Biochemist: The target is a predicted RNA-binding protein with a PUA-like domain, from Acidobacteriota: MPYLLKSEPDKYSYDDLLRDGETTWDGIKNNQALIYLRNMKKGEKLVIYHSNVGKAAIGTASVVSNGTDPDDPKTPIVRIKPGKRLKREKTLDDLRNSPLFTDSLLFRQFRLSVVPITDEQYDWLVHG

The starting nanobody is: QVQLQESGGGLVQAGGSLRLSCAASERTSGIRSVGWFRQAPGREREFLAQIYWRGSITYYAESVKDRTTISRDNAKNTVYLEMNNLNADDTGIYFCAAREGVGGRAVSSYDYWGQGTQVTVSS

This is the structural model for those sequences.
């Protein structure tokens, strides 16, 4: 199951992820978002969404690994790597006008920074 | 807010070692990790290492991982950076920094910074 990950570009942009090559997607305190992080599997498809400024889906990523620190077992340690920038960014308005996103958690819970999406939603974000 | 103070810099001979300290002076309940960066003259800040504030997981920049250790002393609220086999390219200002949110190597992800400590490597 793919996920959309929100990041503030002034803090950590898709360009930062491309530059790093691999990073841990951490700093998440919301319990529902942590549940979603714990459920991610190696190879899971991700879309990076810039929040706050330039609100749009920007590029793809994938899960490298998912684990825990034995000395902090409640916090998931999810490593991700970048894929490719989308040929066309999908703005928040593009998503609002898409019938694929009519009842999406993206709109129902704006503060949720880890959002499960369908395979159809992922395909549209990447190719549509 | 956390305040960070580096110490342990100075003049070091090539081939020698450094051990820097980063003391956190305030409660740190929101801090996810502490990292070390350095800035050589005329260069941008460069990520060296980070350690999670809770737990034991560490990450290192590939360029220094063979000779660098980051560690934490919970009793002293202090993070350490040890680096061996120093050369002239290691000269610069070394900073500790703390982040609360998503990040990794990006300077912009770190919310709180120490003032830095100078390390100068002589031949």
């Amino acid at each position: 199951m793919p996920y959309l990950l929100k990041s503030e570009p002034d803090k950590y942009s898709y360009d930062d992820l491309l530059r790093d090559g691999e990073t841990t997607w951490d700093g998440i305190k919301n319990n529902q978002a942590l549940i979603y992080l714990r459920n991610m599997k190696k190879g899971e498809k991700l879309v990076i969404y810039h929040s706050n400024v330039g609100k749009a889906a920007i590029g793809t990523a994938s899960v490298v690994s998912n684990g825990t620190d034995p000395d902090d077992p409640k916090t998931p340690i999810v490593r991700i790597k970048p894929g490719k920038r989308l040929k066309r960014e999908k703005t928040l308005d593009d998503l609002r006008n898409s019938p694929l996103f009519t009842d999406s958690l993206l709109f129902r819970q704006f503060r949720l920074s880890v959002v499960p999406i369908t395979d159809e939603q992922y395909d549209w974000l990447v190719h549509g | 807010q956390v305040q960070l103070q580096e110490s342990g810099g100075g003049l070091v001979q090539a081939g020698g070692s450094l051990r820097l300290s980063c003391a956190a002076s305030e409660r740190t309940s929101g801090i996810r990790s502490v990292g070390w960066f350095r800035q050589a003259p005329g260069r941008e800040r460069e990520f060296l290492a980070q350690i999670y504030w809770r737990g034991s997981i560490t990450y290192y920049a590939e360029s220094v991982k063979d000779r660098t250790t980051i560690s934490r002393d919970n009793a002293k609220n202090t993070v350490y950076l040890e680096m061996n086999n120093l050369n002239a390219d290691d000269t610069g200002i070394y900073f500790c920094a703390a982040r609360e949110g998503v990040g990794g190597r990006a300077v912009s992800s770190y919310d709180y910074w120490g003032q830095g400590t100078q390390v100068t490597v002589s031949s």

Structural biologist: Every structure and outcome here is computed, with nothing measured in a lab.

Biochemist: Numbering sequentially along each chain, what does the binder's glycine 104 to serine do in CDR3?

Structural biologist: Gly104 only grazes the target's Tyr12, Asp20 and Thr23. The edit is predicted to be very damaging. No reliable pose emerges, perhaps because the loop needs glycine's backbone freedom.

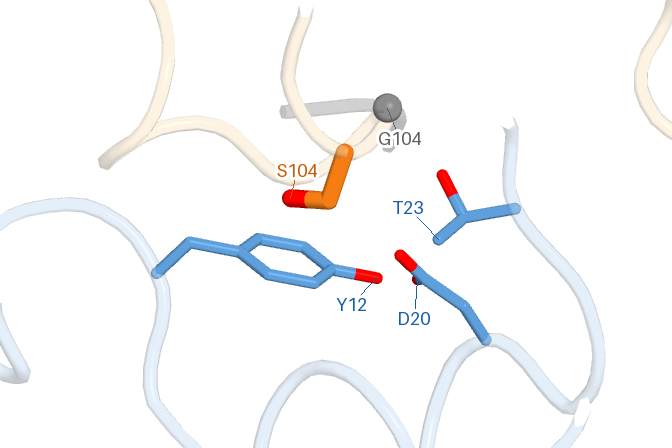
Glycine 104 to serine overlaid on the earlier pose near Tyr12, Asp20 and Thr23, with the old side chain gray, the new orange and target residues blue. Throughout, dashed lines are the polar contacts of just the one model drawn; some don't hold up in repeat predictions, and the text doesn't count them.

Biochemist: Arginine 54 to tyrosine in CDR2, with glycine 103 to tryptophan in CDR3?

Structural biologist: Arg54 brushes the target's Asp69 and Asp72, while Gly103's backbone hydrogen-bonds to target Thr23. The candidate comes out far behind in the prediction. Its placement is uncertain; tryptophan may crowd the loop, though either edit could be responsible.

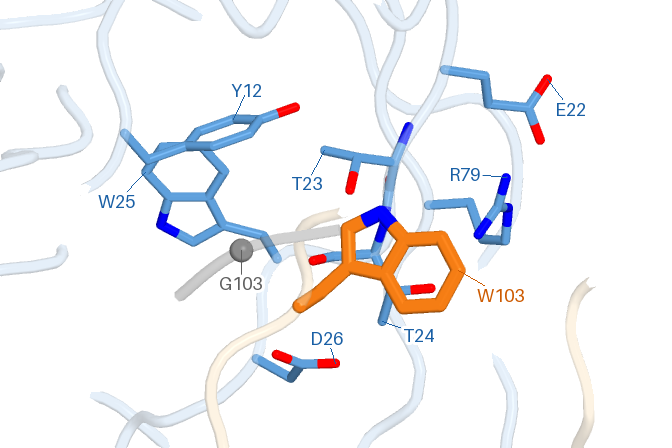
Glycine 103 to tryptophan overlaid on the earlier pose, near Thr23, Thr24 and Trp25.

Biochemist: Glycine 30 to alanine in CDR1, with glycine 103 to alanine?

Structural biologist: Gly30 skims the target's Lys29, and Gly103 has that bond to Thr23. The calculation strongly disfavors the pair. It finds no convincing arrangement, so even a methyl group may be too much at one of these positions.

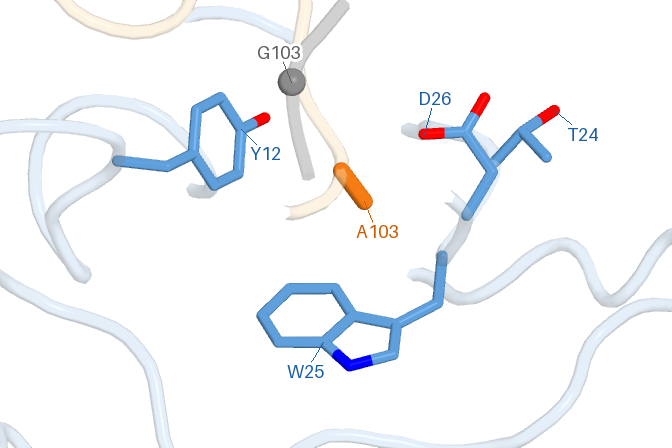
Glycine 103 to alanine, with Tyr12, Trp25 and Asp26.

Biochemist: Arginine 32 to tyrosine in CDR1, and glycine 101 to leucine in CDR3?

Structural biologist: Arg32 rests against the target's Asp26 and Gly27 and forms a salt bridge with its Asp72. Gly101 lightly touches the first two. The edits are predicted to be highly deleterious. The binder has no dependable pose, possibly because two bulky replacements crowd one patch.

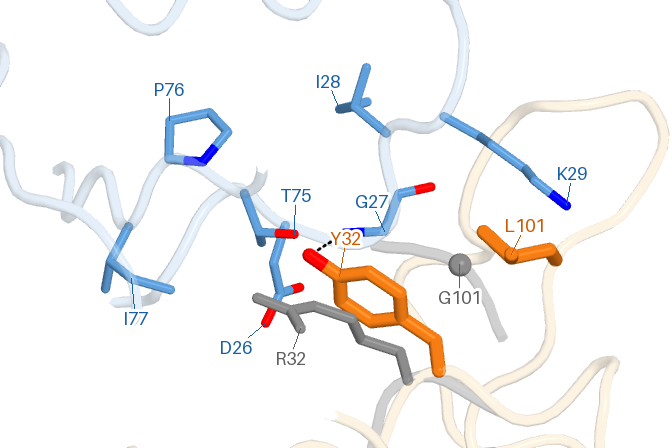
Arginine 32 to tyrosine and glycine 101 to leucine, around Asp26 and Gly27.

Biochemist: Arginine 32 to isoleucine, with serine 108 to arginine in CDR3?

Structural biologist: Arg32 has those same contacts, and Ser108 lies against the target's Lys11, hydrogen-bonding to its backbone. This candidate comes out far ahead in the prediction and becomes the incumbent. Ile32 still covers Asp26 and Gly27, without the salt bridge. Arg108 lies along target Asp10 and Lys11 and pairs with Asp16. That new charge pair plausibly helps, although neither edit is tested alone.

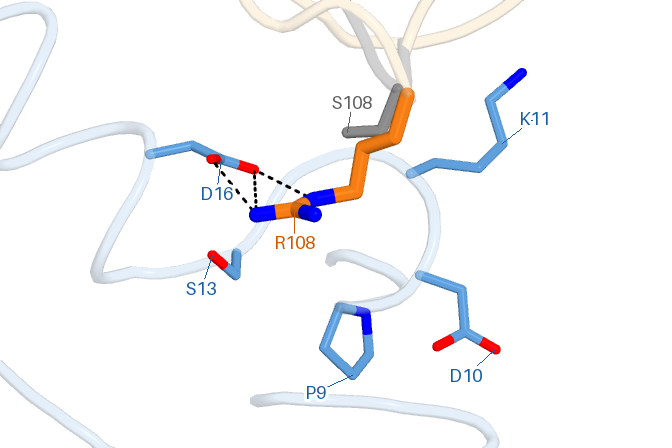
Serine 108 to arginine, with Asp10, Lys11 and Asp16.

Biochemist: Alanine 106 to glycine and serine 109 to aspartate, both in CDR3?

Structural biologist: Ala106 sits against the target's Asp16, and Ser109 makes two hydrogen bonds with the backbone of target Lys11. The combination is predicted to be severely damaging. No credible pose remains. Glycine may loosen the loop, or aspartate may suit this acidic neighborhood poorly.

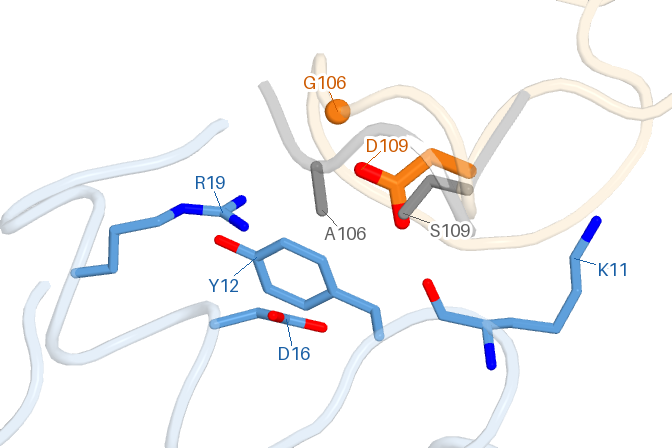
Alanine 106 to glycine and serine 109 to aspartate, near Lys11 and Asp16.

Biochemist: Glycine 55 to leucine in CDR2, with glycine 103 to alanine?

Structural biologist: Gly55 grazes the target's Asp69, Asp71 and Asp72; in the incumbent, Gly103 only skims its Tyr12, Thr23, Thr24 and Asp26. The calculation heavily disfavors this candidate. Leu55 reaches target Asp69 and Ile77, and Ala103 meets Trp25 and bonds through its backbone to Asp26. However, the binder's Ser56 and Ile57 each lose a hydrogen bond to Asp69, which may outweigh the gains.

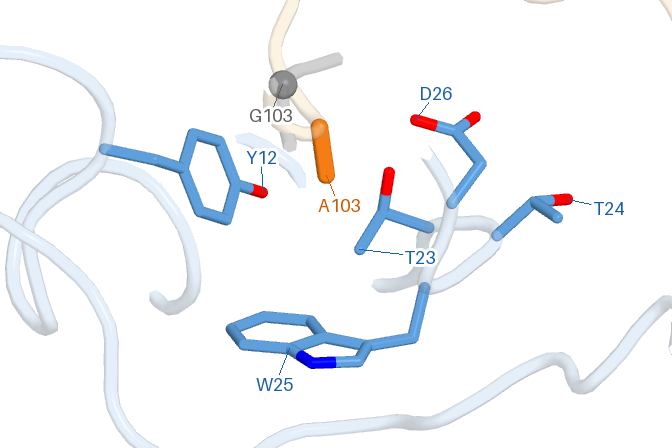
Glycine 103 to alanine, beside Thr24, Trp25 and Asp26.

Biochemist: Valine 102 to lysine in CDR3, with glycine 103 to serine?

Structural biologist: Val102 leans on the target's Trp25, and Gly103 has those light contacts. The pair falls far behind in the prediction. The model cannot place the binder with confidence. A charge may be unwelcome against that aromatic ring, though losing the glycine could also explain it.

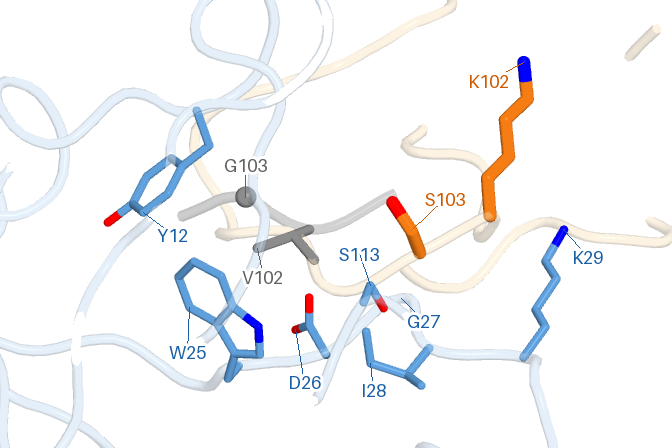
Valine 102 to lysine and glycine 103 to serine overlaid on the earlier pose, near Tyr12, Trp25 and Asp26.

Biochemist: Tyrosine 59 to lysine in CDR2, and arginine 105 to tyrosine in CDR3?

Structural biologist: Tyr59 hydrogen-bonds to the target's Thr24 and packs against both it and Arg79. Arg105 lies against target Asp20. The edits are predicted to be strongly deleterious. Lys59 finds no lasting partner, Tyr105 makes only glancing contacts, and CDR3 loses some hold on Lys11 and Asp16. Lysine is probably a poor substitute for a ring beside positive Arg79.

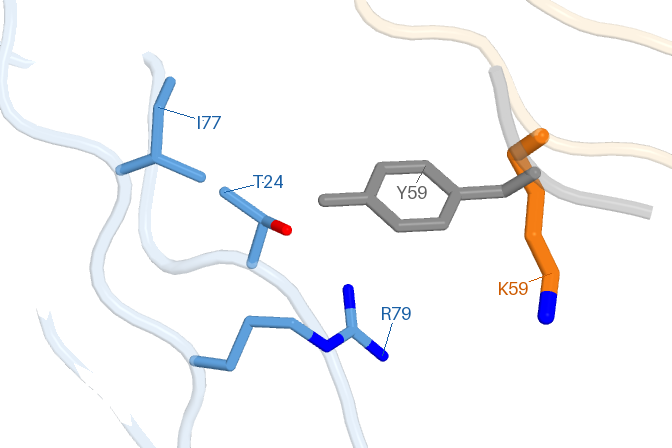
Tyrosine 59 to lysine, with Thr24, Ile77 and Arg79.

Biochemist: Arginine 99 to isoleucine and arginine 105 to leucine, in CDR3?

Structural biologist: Arg99 forms a salt bridge with the target's Asp26, and Arg105 rests on its Asp20. The calculation disfavors this by a wide margin. No trustworthy pose appears, plausibly because two aspartates lose their positive neighbors.

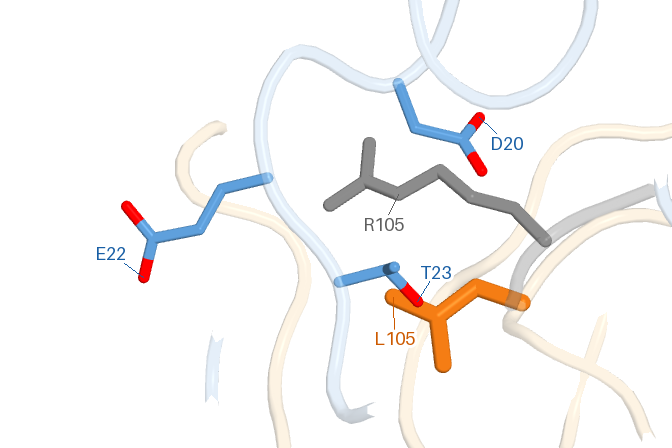
Arginine 105 to leucine, near Asp20, Glu22 and Thr23.

Biochemist: Isoleucine 32 to methionine, with valine 102 to glutamate?

Structural biologist: Ile32 covers the target's Asp26 and Gly27, and Val102 its Trp25. The candidate is predicted to be very damaging. Met32 retains only Gly27. Glu102 leaves Trp25 for target Gly27 and Ile28 and hydrogen-bonds to Ser113, while binder contacts with Asp16, Asp20 and Arg79 disappear. As with lysine, this suggests that position 102 prefers a nonpolar side chain.

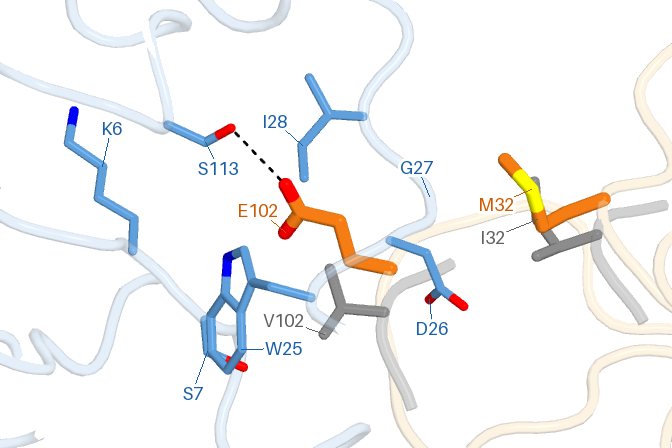
Isoleucine 32 to methionine and valine 102 to glutamate, with Trp25, Gly27, Ile28 and Ser113.

Biochemist: Serine 56 to glycine and isoleucine 57 to leucine, in CDR2?

Structural biologist: Ser56 hydrogen-bonds to the target's Asp69 and Asp71. Ile57 rests on Asp69 and bonds to it through the backbone. The pair comes out far behind in the prediction. Gly56 has no stable contact and Leu57 moves to target Arg79. The binder's Gly55 picks up a backbone bond to Asp69, apparently too little to compensate.

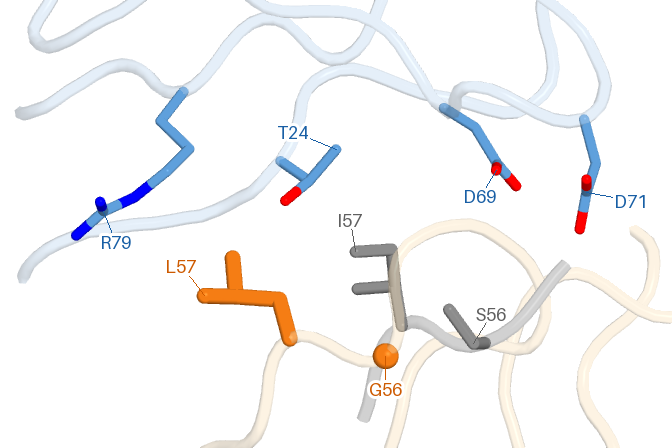
Serine 56 to glycine and isoleucine 57 to leucine, near Asp69, Asp71 and Arg79.

Biochemist: And serine 56 to asparagine, with isoleucine 57 to leucine?

Structural biologist: The original residues hold Asp69 and Asp71 as before. This too is predicted to be highly deleterious. Asn56 keeps the backbone bond to Asp69 and a bond to Asp71, but Leu57 leaves Asp69 for target Ile77. Both leucine candidates lose that contact, hinting that isoleucine's shape matters, though position 56 changes each time.

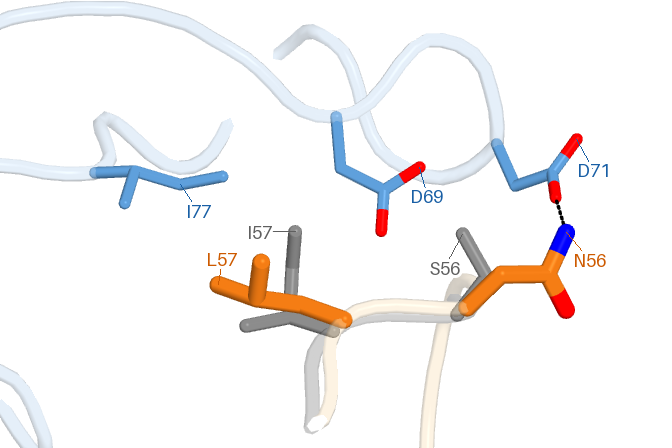
Serine 56 to asparagine and isoleucine 57 to leucine, with Asp69, Asp71 and Ile77.

Biochemist: Tyrosine 52 to threonine, also in CDR2, with serine 56 to histidine?

Structural biologist: Tyr52 packs against and hydrogen-bonds to the target's Asp26, while Ser56 links Asp69 and Asp71. The calculation disfavors the pair, though less severely. Thr52 seems too short for Asp26 and merely brushes Asp69. His56 keeps most of serine's contacts, but its side-chain bond to Asp69 is gone, as is Ile57's backbone bond.

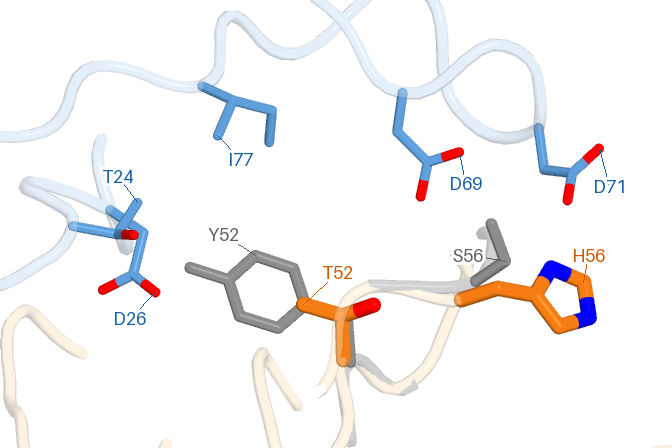
Tyrosine 52 to threonine and serine 56 to histidine, near Asp26, Asp69 and Asp71.

Biochemist: Valine 102 to isoleucine?

Structural biologist: Val102 rests on the target's Trp25. The edit is predicted to be advantageous and joins the incumbent. Ile102 contacts Tyr12, Trp25 and Asp26, and the binder's Ser109 gains a backbone bond to target Lys11. The extra carbon probably fills this aromatic site better while keeping valine's branched, nonpolar character.

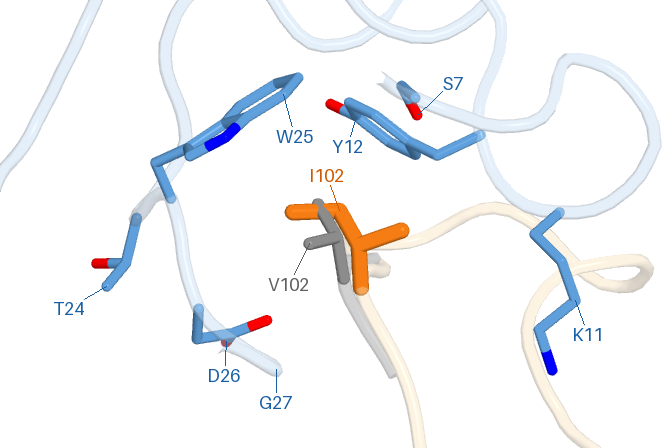
Valine 102 to isoleucine, with Tyr12, Trp25 and Asp26.

Biochemist: Arginine 108 to glutamate?

Structural biologist: Arg108 lies along the target's Asp10 and Lys11 and pairs with Asp16, despite positive Arg19 nearby. The reversal is predicted to be severely damaging. Glu108 loses that packing and puts a negative charge near Asp16, and a new salt bridge from binder Arg54 to target Asp72 does not rescue it. As a lone edit, it supports the inference that this site favors positive charge.

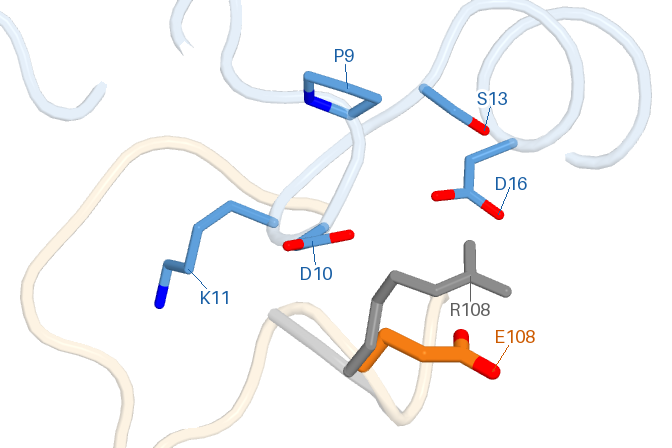
Arginine 108 to glutamate, with Asp10, Lys11 and Asp16.

Biochemist: Isoleucine 32 to glutamine, with alanine 106 to valine?

Structural biologist: Ile32 touches the target's Asp26 and Gly27, and Ala106 its Asp16. The calculation strongly disfavors the candidate. The pose shifts, neither new residue keeps a steady contact, and backbone bonds to Asp69 and Lys11 are lost. Glutamine may fit poorly, or valine may need more room than it has.

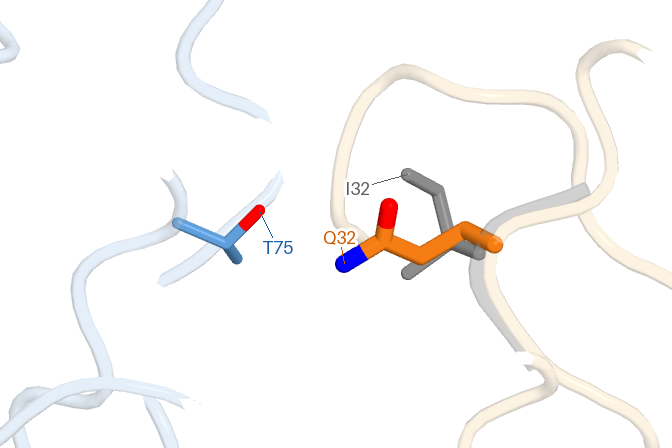
Isoleucine 32 to glutamine near Thr75, with the old binder overlaid on the new pose.

Biochemist: Isoleucine 32 to valine, with serine 33 to alanine in CDR1?

Structural biologist: Ile32 has those same contacts, and Ser33 has no lasting one with the target. The pair is predicted to be beneficial and is carried forward. Val32 touches just Gly27, Ala33 stays clear of the target, and the binder's Gly103 gains a backbone bond to Asp26. Smaller side chains may let CDR3 settle, but the contacts do not clearly explain the gain or assign it to either edit.

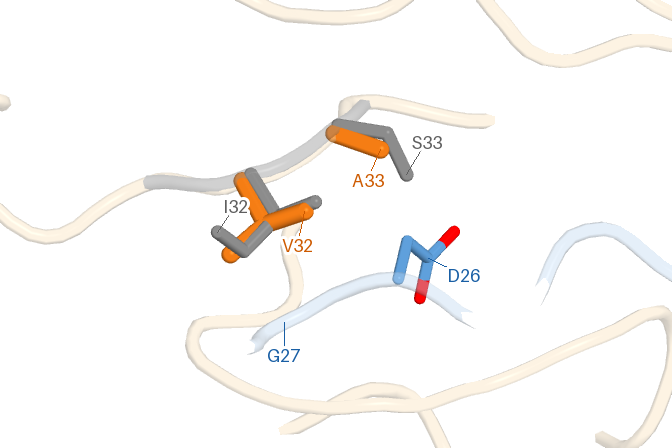
Isoleucine 32 to valine and serine 33 to alanine, near Asp26 and Gly27.

Biochemist: Which design is best overall?

Structural biologist: That one, which comes out far ahead of the start, with a confidently predicted interface. It carries arginine 32 to valine, serine 33 to alanine, valine 102 to isoleucine and serine 108 to arginine: QVQLQESGGGLVQAGGSLRLSCAASERTSGIVAVGWFRQAPGREREFLAQIYWRGSITYYAESVKDRTTISRDNAKNTVYLEMNNLNADDTGIYFCAAREGIGGRAVRSYDYWGQGTQVTVSS

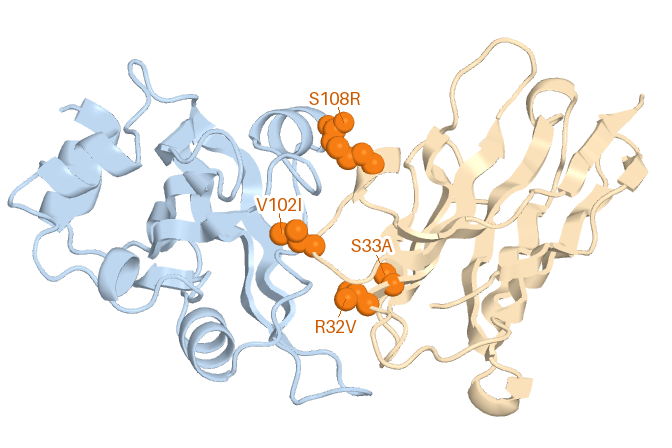
The final complex, with the target pale blue, the binder pale orange and side chains that differ from the start as orange spheres.

Biochemist: What does this target want from a binder?

Structural biologist: The predictions favor positive side chains facing its acidic residues: binder Arg108 at Asp16, Arg99 at Asp26 and Arg105 at Asp20, with Arg54 reaching Asp72. Its Lys11 is held by the binder's Ser109 and Asp111. They also favor branched, nonpolar isoleucine at 102, against target Tyr12 and Trp25, and a compact nonpolar residue at 32, over target Gly27. In CDR2, the favored designs keep Tyr52 on Asp26, Tyr59 on Thr24 and Arg79, and Ser56 and Ile57 bonded to Asp69.

The calculations argue against negative charge at 108, either charge at 102, and replacing the loop glycines, especially 103 and 104. The evidence is firmest for isoleucine at 102, arginine at 108 and glycine at 104, where single edits separate the effects; the rest comes from paired edits or modelled contacts alone.